Mutating a nanobody against a bacterial FkbM methyltransferase domain

The starting design is a 126-residue nanobody that meets its target, a bacterial methyltransferase FkbM domain-containing protein, through the CDR2 and CDR3 loops. Nothing here is measured in the laboratory: all structures and effects on binding are computed predictions.

Target sequence: MSFSALFRRYRALSEEDKAYYRRRFVDLKIHARSSFSQFGEDSNVMELFRTIGKRNITYIDIGANDPVIHSNTYLFYREGASGLLVDANPNICKRLRAKRPRDTVMQRGIAAQSSAPMKLSVMDLDGLSSLRPEWSERLNEEGIAHKVSEIEVPVFGINETLKEFGRTQIDFVSLDIEGLDFEVASAWDFDLYRPQLFCIETGTVTKSQHVKNTDFYELMHSRGYAPLFETFANTIFQDLHLS

Starting nanobody: EVQLVESGGGLVQPGGSLRLSCAASGRTLSDYAMAWFRQAPGQEREFVAGILWYSDKPLYADSVRGRFTNSRDNSKNTLYLQMNSLRAEDTAVYYCAARRIVLVYNNKFYGPVDYWGQGTLVTVSS

Predicted complex (target, then binder):
């Protein structure tokens, strides 16, 4: 079972600290009946889309990982939607294709620009694999996960990947690729591919303190997006569509 | 729990000005999107102006844009509405509101109001 490093750090908190963060962040109206995401991101996004009358949404899941467990997009898939799933790990992509046959699955690393193949550090926890060696070294030093192998994977730019997918009407994006999220979001062509809601992992724990990475807030603001709500791990940004 | 208390309402002549204040307690205004609504007799409450919790850029209903200025002072935990060039149709009870989530879609705002103030009456009459 694959987990994000941030989710593992959340689970290690005392019950008092967990309660503090649940109160600190939006106490989302999670309808207790269904959620597959780490902190109820999927249920809350679904409810917001229902509120504005959107059904059969198109999603993009960059760093998709497990097809069901802790997925930000499986809830929409289960309700009949489809979209793009991207993961660099070929074994994860095999599972994605088997479990989510209506989705388009692309096995590739995602970067700001396409490049030659790069080495993926495969961790004993699949969801923590990264193209950045210092990321895997940090996880190993912290005792969170250990590198078990390296494989070469193709690397494509985000905009080339979006063009290849071929849908410009995009409702929801989940971006969670260990160590390259800011570079990919910075390179994203919002003039052509402008999702209504954009979920980015903004939470981090440094030196025992949870913080939000404000660089993402500044970036998304410069693109006409604003925070809609936050979870421990993520910020869901909304397109304001203000003239 | 958030408590909101409006003040500054009163009687004013057309073309005049008023400044409304909303003092918040319990939690800081920086945790919420803050808004002003108004309700004229026999009418539904309507949105007037708002400020999102991550930004000082205010949003306005078309009927008040250019005449009203919404601002906040986080050090005093207070939201302000400066109302200029007042008209008879601005007569209403004005409510301060705090909202955790505000979805913006097709130039409309969606989401519940989590806390309301008690209201302050503004009367514009010659």

Residues are numbered sequentially along each chain, not by an antibody scheme. In CDR3, the binder's I101 and L103 lie between a target helix (L48, I52) and strand (L228, F229), while the backbone of V102 and V104 hydrogen-bonds to the target's Q238. The binder's Y105 and Y110 rest against the target around I52. In CDR2, W53 and Y54 cover the target's P227. Each variant is made from the running best, initially this design, and compared with it.

1. Y to N at position 105, in CDR3, ranks far worse. The tyrosine lies against the target's I52, K54 and Q196, whereas the asparagine variant has no reliable pose from which to read contacts. A short polar amide probably cannot replace the broad surface that the ring offers I52. Y105 stays.

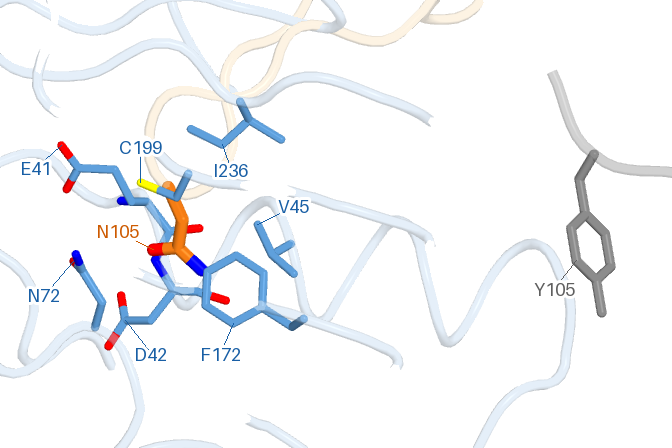
Y to N at position 105, with the variant laid onto the earlier pose, showing the old side chain in gray, the new in orange, and target residues including E41, D42 and V45 in blue. Here and below, any dashes link polar atoms that lie close in one sampled model; only those that persist from model to model count as bonds in the text.

2. Changing I to H at position 101 is predicted to weaken binding. This CDR3 isoleucine sits among the target's L48, L228 and F229, all hydrophobic, and with histidine the placement of the binder becomes uncertain. A polar ring is likely a poor partner for that patch, and the mutation is dropped.

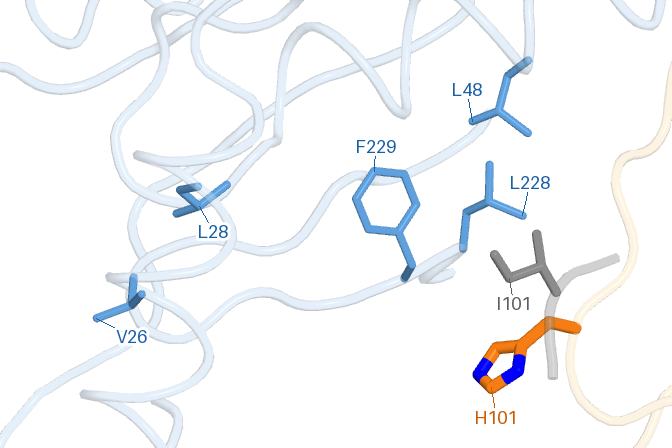
I to H at position 101, with the target's V26, L48, L228 and F229.

3. With Y to D at position 110, the design ranks far worse. The CDR3 tyrosine covers T51 and I52 on the target helix, and no dependable pose emerges for its replacement. Aspartate would put a charge against largely nonpolar surface, plausibly losing water without gaining a partner. The running best is unchanged.

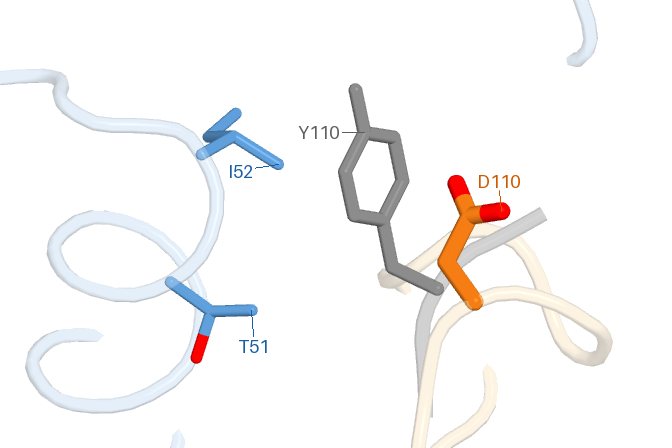
Y to D at position 110, laid onto the earlier pose, with the target's T51 and I52.

4. Together, Y to A at position 54, V to T at position 104 and Y to H at position 110 are predicted to weaken binding greatly. The original residues touch the target's A226 and P227, Q238 and L240, and T51 and I52, respectively. The new contacts cannot be established. Each mutation shrinks a side chain or makes it more polar, so lost hydrophobic contact is a reasonable guess, but none can be blamed individually and none is kept.

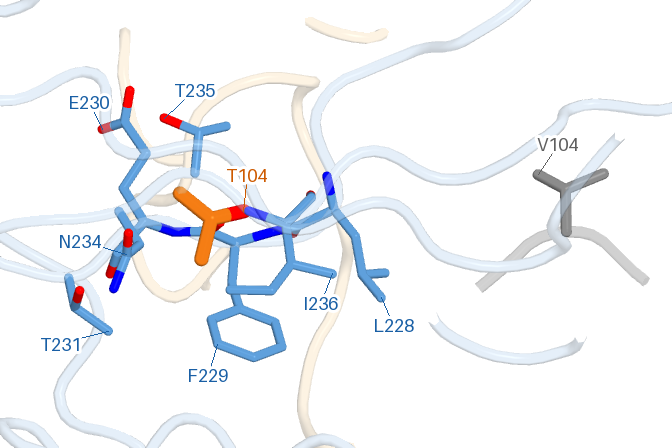
V to T at position 104, laid onto the earlier pose, with target residues including L228, F229 and E230.

5. Y to F at position 54, in CDR2, ranks worse. Phenylalanine retains the ring that lies on the target's A226 and P227 and lacks only the hydroxyl, yet the binder is no longer placed with confidence. The hydroxyl seems to matter, although the starting contacts do not show why. Tyrosine remains.

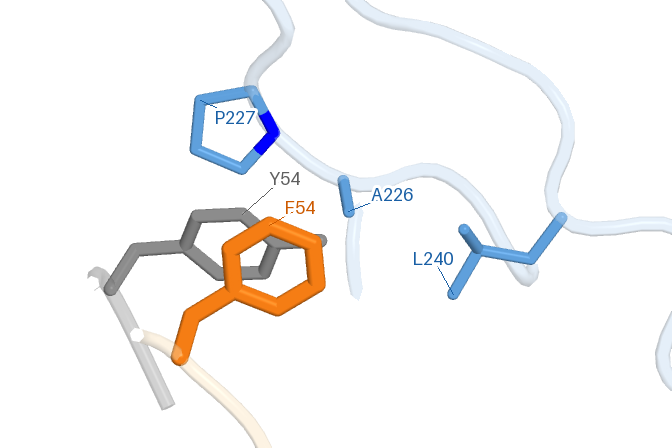
Y to F at position 54, with the target's A226, P227 and L240.

6. Pairing L to V at position 103 with P to I at position 112 gives a variant that ranks far worse. Within CDR3, L103 reaches the target's L48, I52 and L228, while P112 has no lasting contact. The variant's pose is unresolved. Valine may be too short to span the patch, or losing proline may loosen the loop; this pairing cannot distinguish the two. Both are discarded.

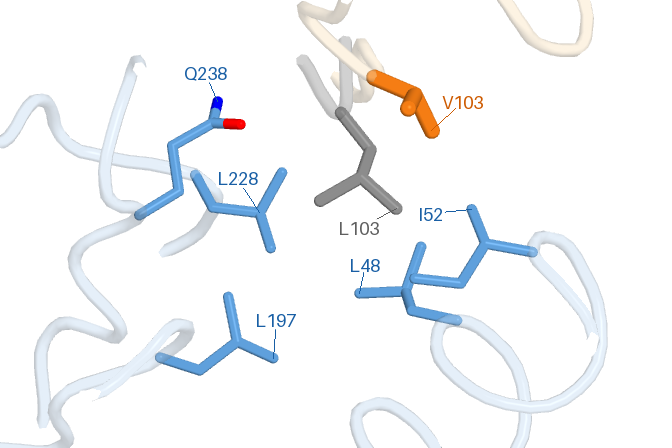
L to V at position 103, laid onto the earlier pose, with the target's L48, I52 and L228.

7. Y to S at position 54 and V to F at position 104 are jointly predicted to weaken binding sharply. The variant cannot be positioned reliably. Serine removes the ring from the target's A226 and P227, and phenylalanine adds bulk where the binder's backbone bonds to Q238. Either could be responsible, and neither is carried forward.

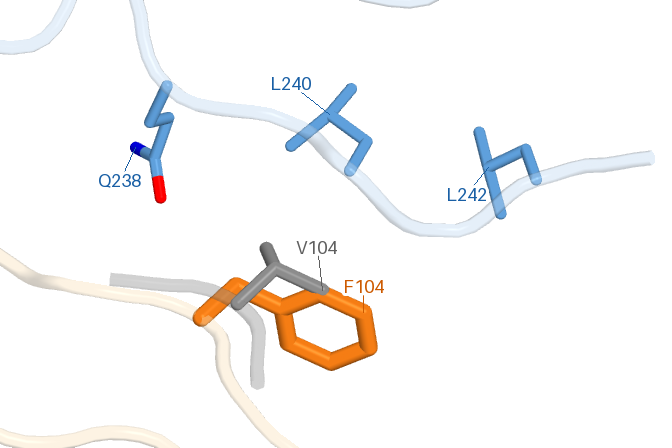
V to F at position 104, with the target's Q238, L240 and L242.

8. The variant with L to P at position 59 ranks far worse. This CDR2 leucine only grazes the target's L242, too little to explain the drop or the uncertain pose that comes with it. Proline restricts the backbone and has no amide hydrogen, so it may distort the nanobody itself. L59 is retained.

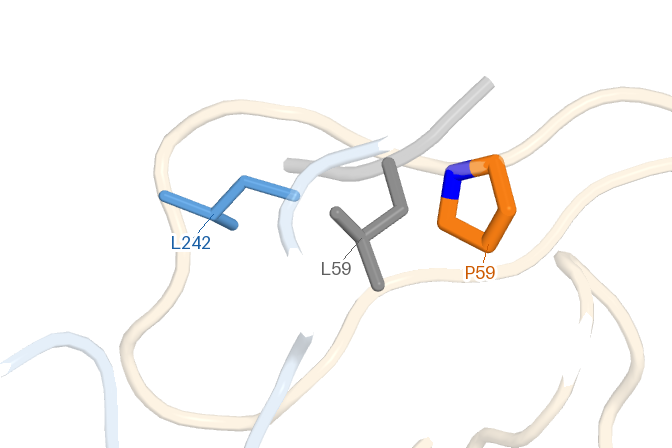
L to P at position 59, with the target's L242.

9. A large weakening of binding is predicted for N to L at position 107. The CDR3 asparagine makes only glancing contact with the target's L242, and the leucine variant yields no trustworthy pose. The contacts offer no explanation, though asparagine often supports turns and may help shape this loop. The mutation is set aside.

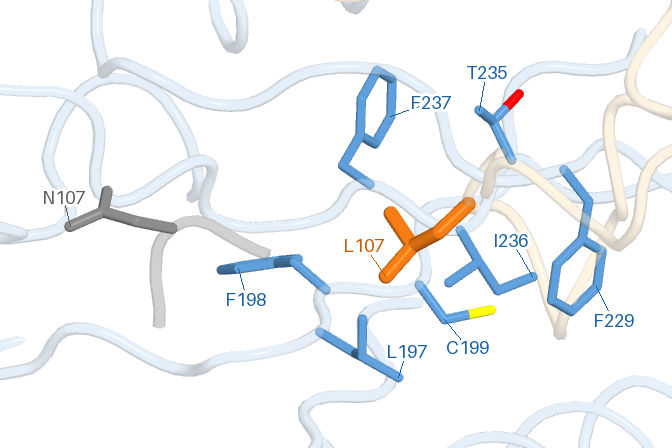
N to L at position 107, laid onto the earlier pose, with target residues including L197, F198 and F229.

10. V to I at position 104 ranks worse. Valine nestles against the target's Q238 and L240 while its backbone bonds to Q238; with isoleucine, the arrangement is in doubt. The two differ by just a methylene group, which suggests there is little spare room here. The starting design is still the running best.

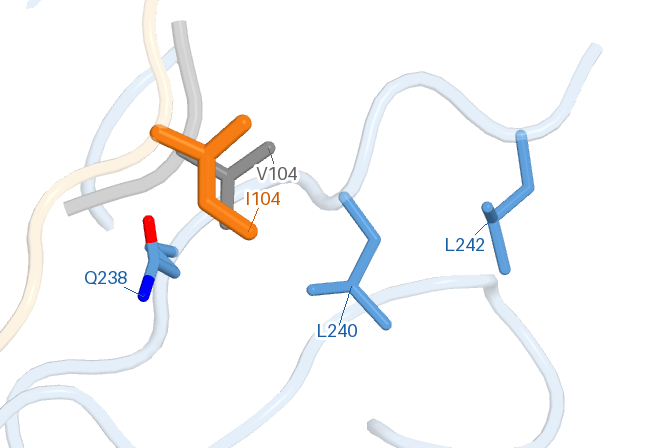
V to I at position 104, with the target's Q238, L240 and L242.

11. W to R at position 53, in CDR2, is predicted to strengthen binding. Tryptophan's contact with the target's P227 gives way to a salt bridge between arginine and the target's E230. The binder's Y54 also gains a hydrogen bond to E230 while leaving A226. These polar links apparently outweigh a new, unfavorable approach of the binder's R27 to the target's R24, both positively charged. This variant becomes the running best.

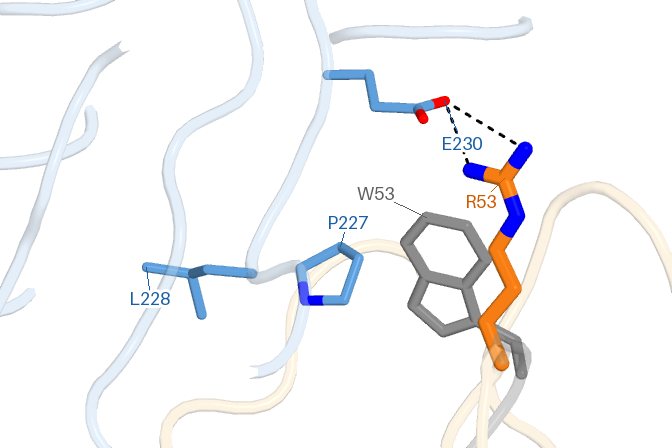
W to R at position 53, with the target's P227, L228 and E230.

12. Combining D to E at position 31, Y to F at position 54 and Y to T at position 105 ranks far worse. Beforehand, D31 in CDR1 brushes the target's R24, Y54 touches Y217, P227 and E230, and Y105 touches I52 and Q196. Afterwards no pose is convincing. Phenylalanine cannot make the tyrosine's side-chain hydrogen bond to E230, and threonine offers less surface than a ring. The result agrees with variants 1 and 5 without isolating a cause, and all three mutations are dropped.

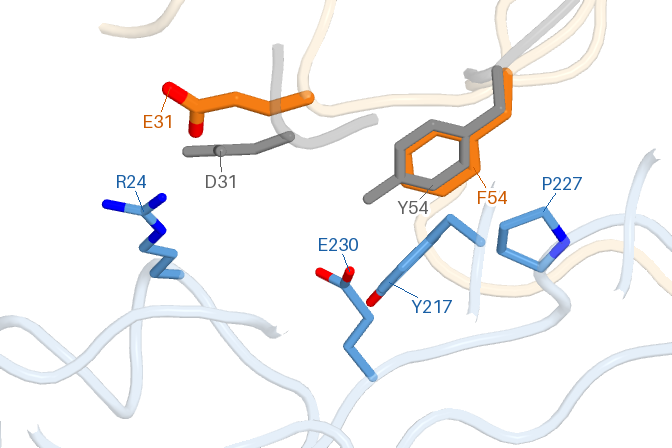
Y to F at position 54 and D to E at position 31, with the target's R24, Y217, P227 and E230.

13. D to S at position 31, together with P to K at position 58 in CDR2, ranks better. Neither new residue holds a contact with the target, and the faint touch between position 31 and the target's R24 disappears. The binder's R27 is no longer close to R24, though its R100 loses contact with the target's V26. Relief of charge repulsion may help, but the effect looks indirect and cannot be assigned to either mutation. Both join R53 in the running best.

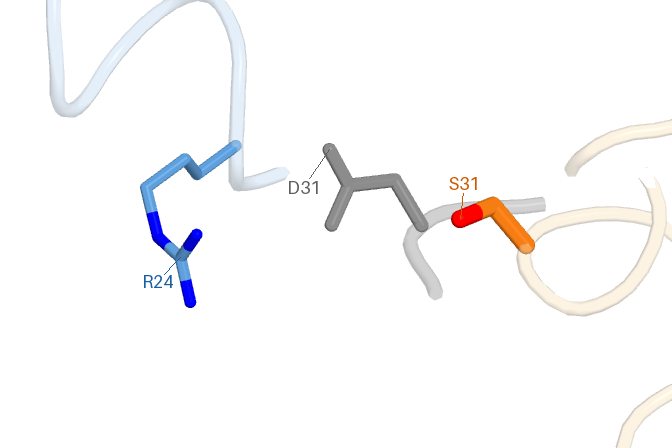
D to S at position 31, with the target's R24.

14. S to M at position 55 leaves predicted binding about the same. In CDR2, serine only skims the target's L240, whereas methionine settles against it. The added hydrophobic contact may be offset by the cost of restraining a flexible side chain. S55 stays.

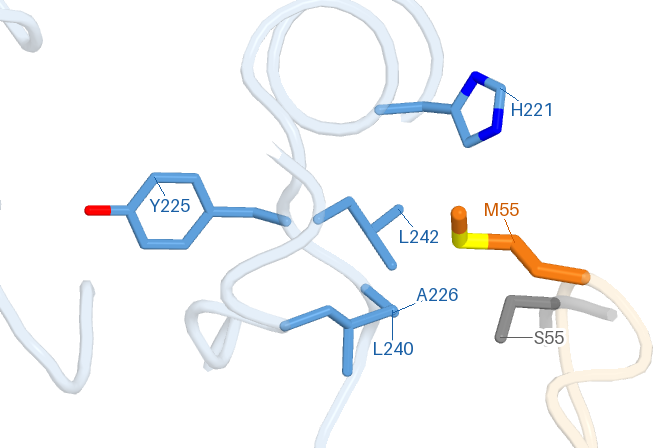
S to M at position 55, with target residues including A226, L240 and L242.

15. R to W at position 53, K to Y at position 57 and Y to V at position 110 are together predicted to strengthen binding. In the running best, R53 no longer holds a steady contact, and the restored tryptophan lies against the target's P227 and E230. Y57 in CDR2 reaches the target's L240, which lysine did not, and the binder's Y54 regains contact with Y217. V110 still covers the target's T51 and I52, suggesting that a nonpolar side chain can serve here without a ring. Broader hydrophobic contact may explain the gain, though no single mutation can be credited. All three are kept.

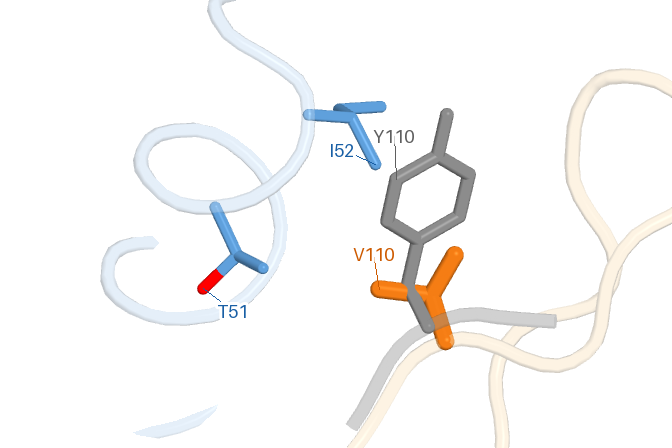
Y to V at position 110, with the target's T51 and I52.

Variant 15 is the best overall and ranks far better than the start, with a moderately confident predicted interface. It carries D to S at position 31, K to Y at position 57, P to K at position 58 and Y to V at position 110, while position 53 is tryptophan again.

Final nanobody: EVQLVESGGGLVQPGGSLRLSCAASGRTLSSYAMAWFRQAPGQEREFVAGILWYSDYKLYADSVRGRFTNSRDNSKNTLYLQMNSLRAEDTAVYYCAARRIVLVYNNKFVGPVDYWGQGTLVTVSS

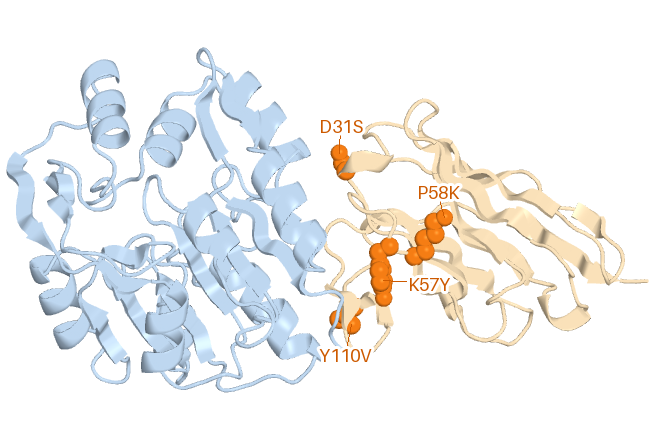
The final complex, with the target in pale blue, the binder in pale orange and the side chains that differ from the start as orange spheres.

Against this target, the predictions favor a hydrophobic CDR3 laid across the target's L48, I52, L228 and F229, with backbone hydrogen bonds from binder positions 102 and 104 to Q238. On the binder, they favor aliphatic side chains at 101 and 103, compact valine at 104, tyrosine at 105 and nonpolar surface at 110, although the evidence for L103 and V110 comes from combined mutations.

In CDR2, they favor tyrosine at 54, beside the target's Y217 and P227. Position 53 accepts arginine, which can pair with the target's E230, or tryptophan, which covers P227. The best design also sets tyrosine at 57 against the target's L240. The predictions argue against histidine at 101, added bulk at 104, small polar residues at 105 and a negative charge at 110. They also disfavor proline at 59 and leucine at 107, positions that matter despite having little contact with the target.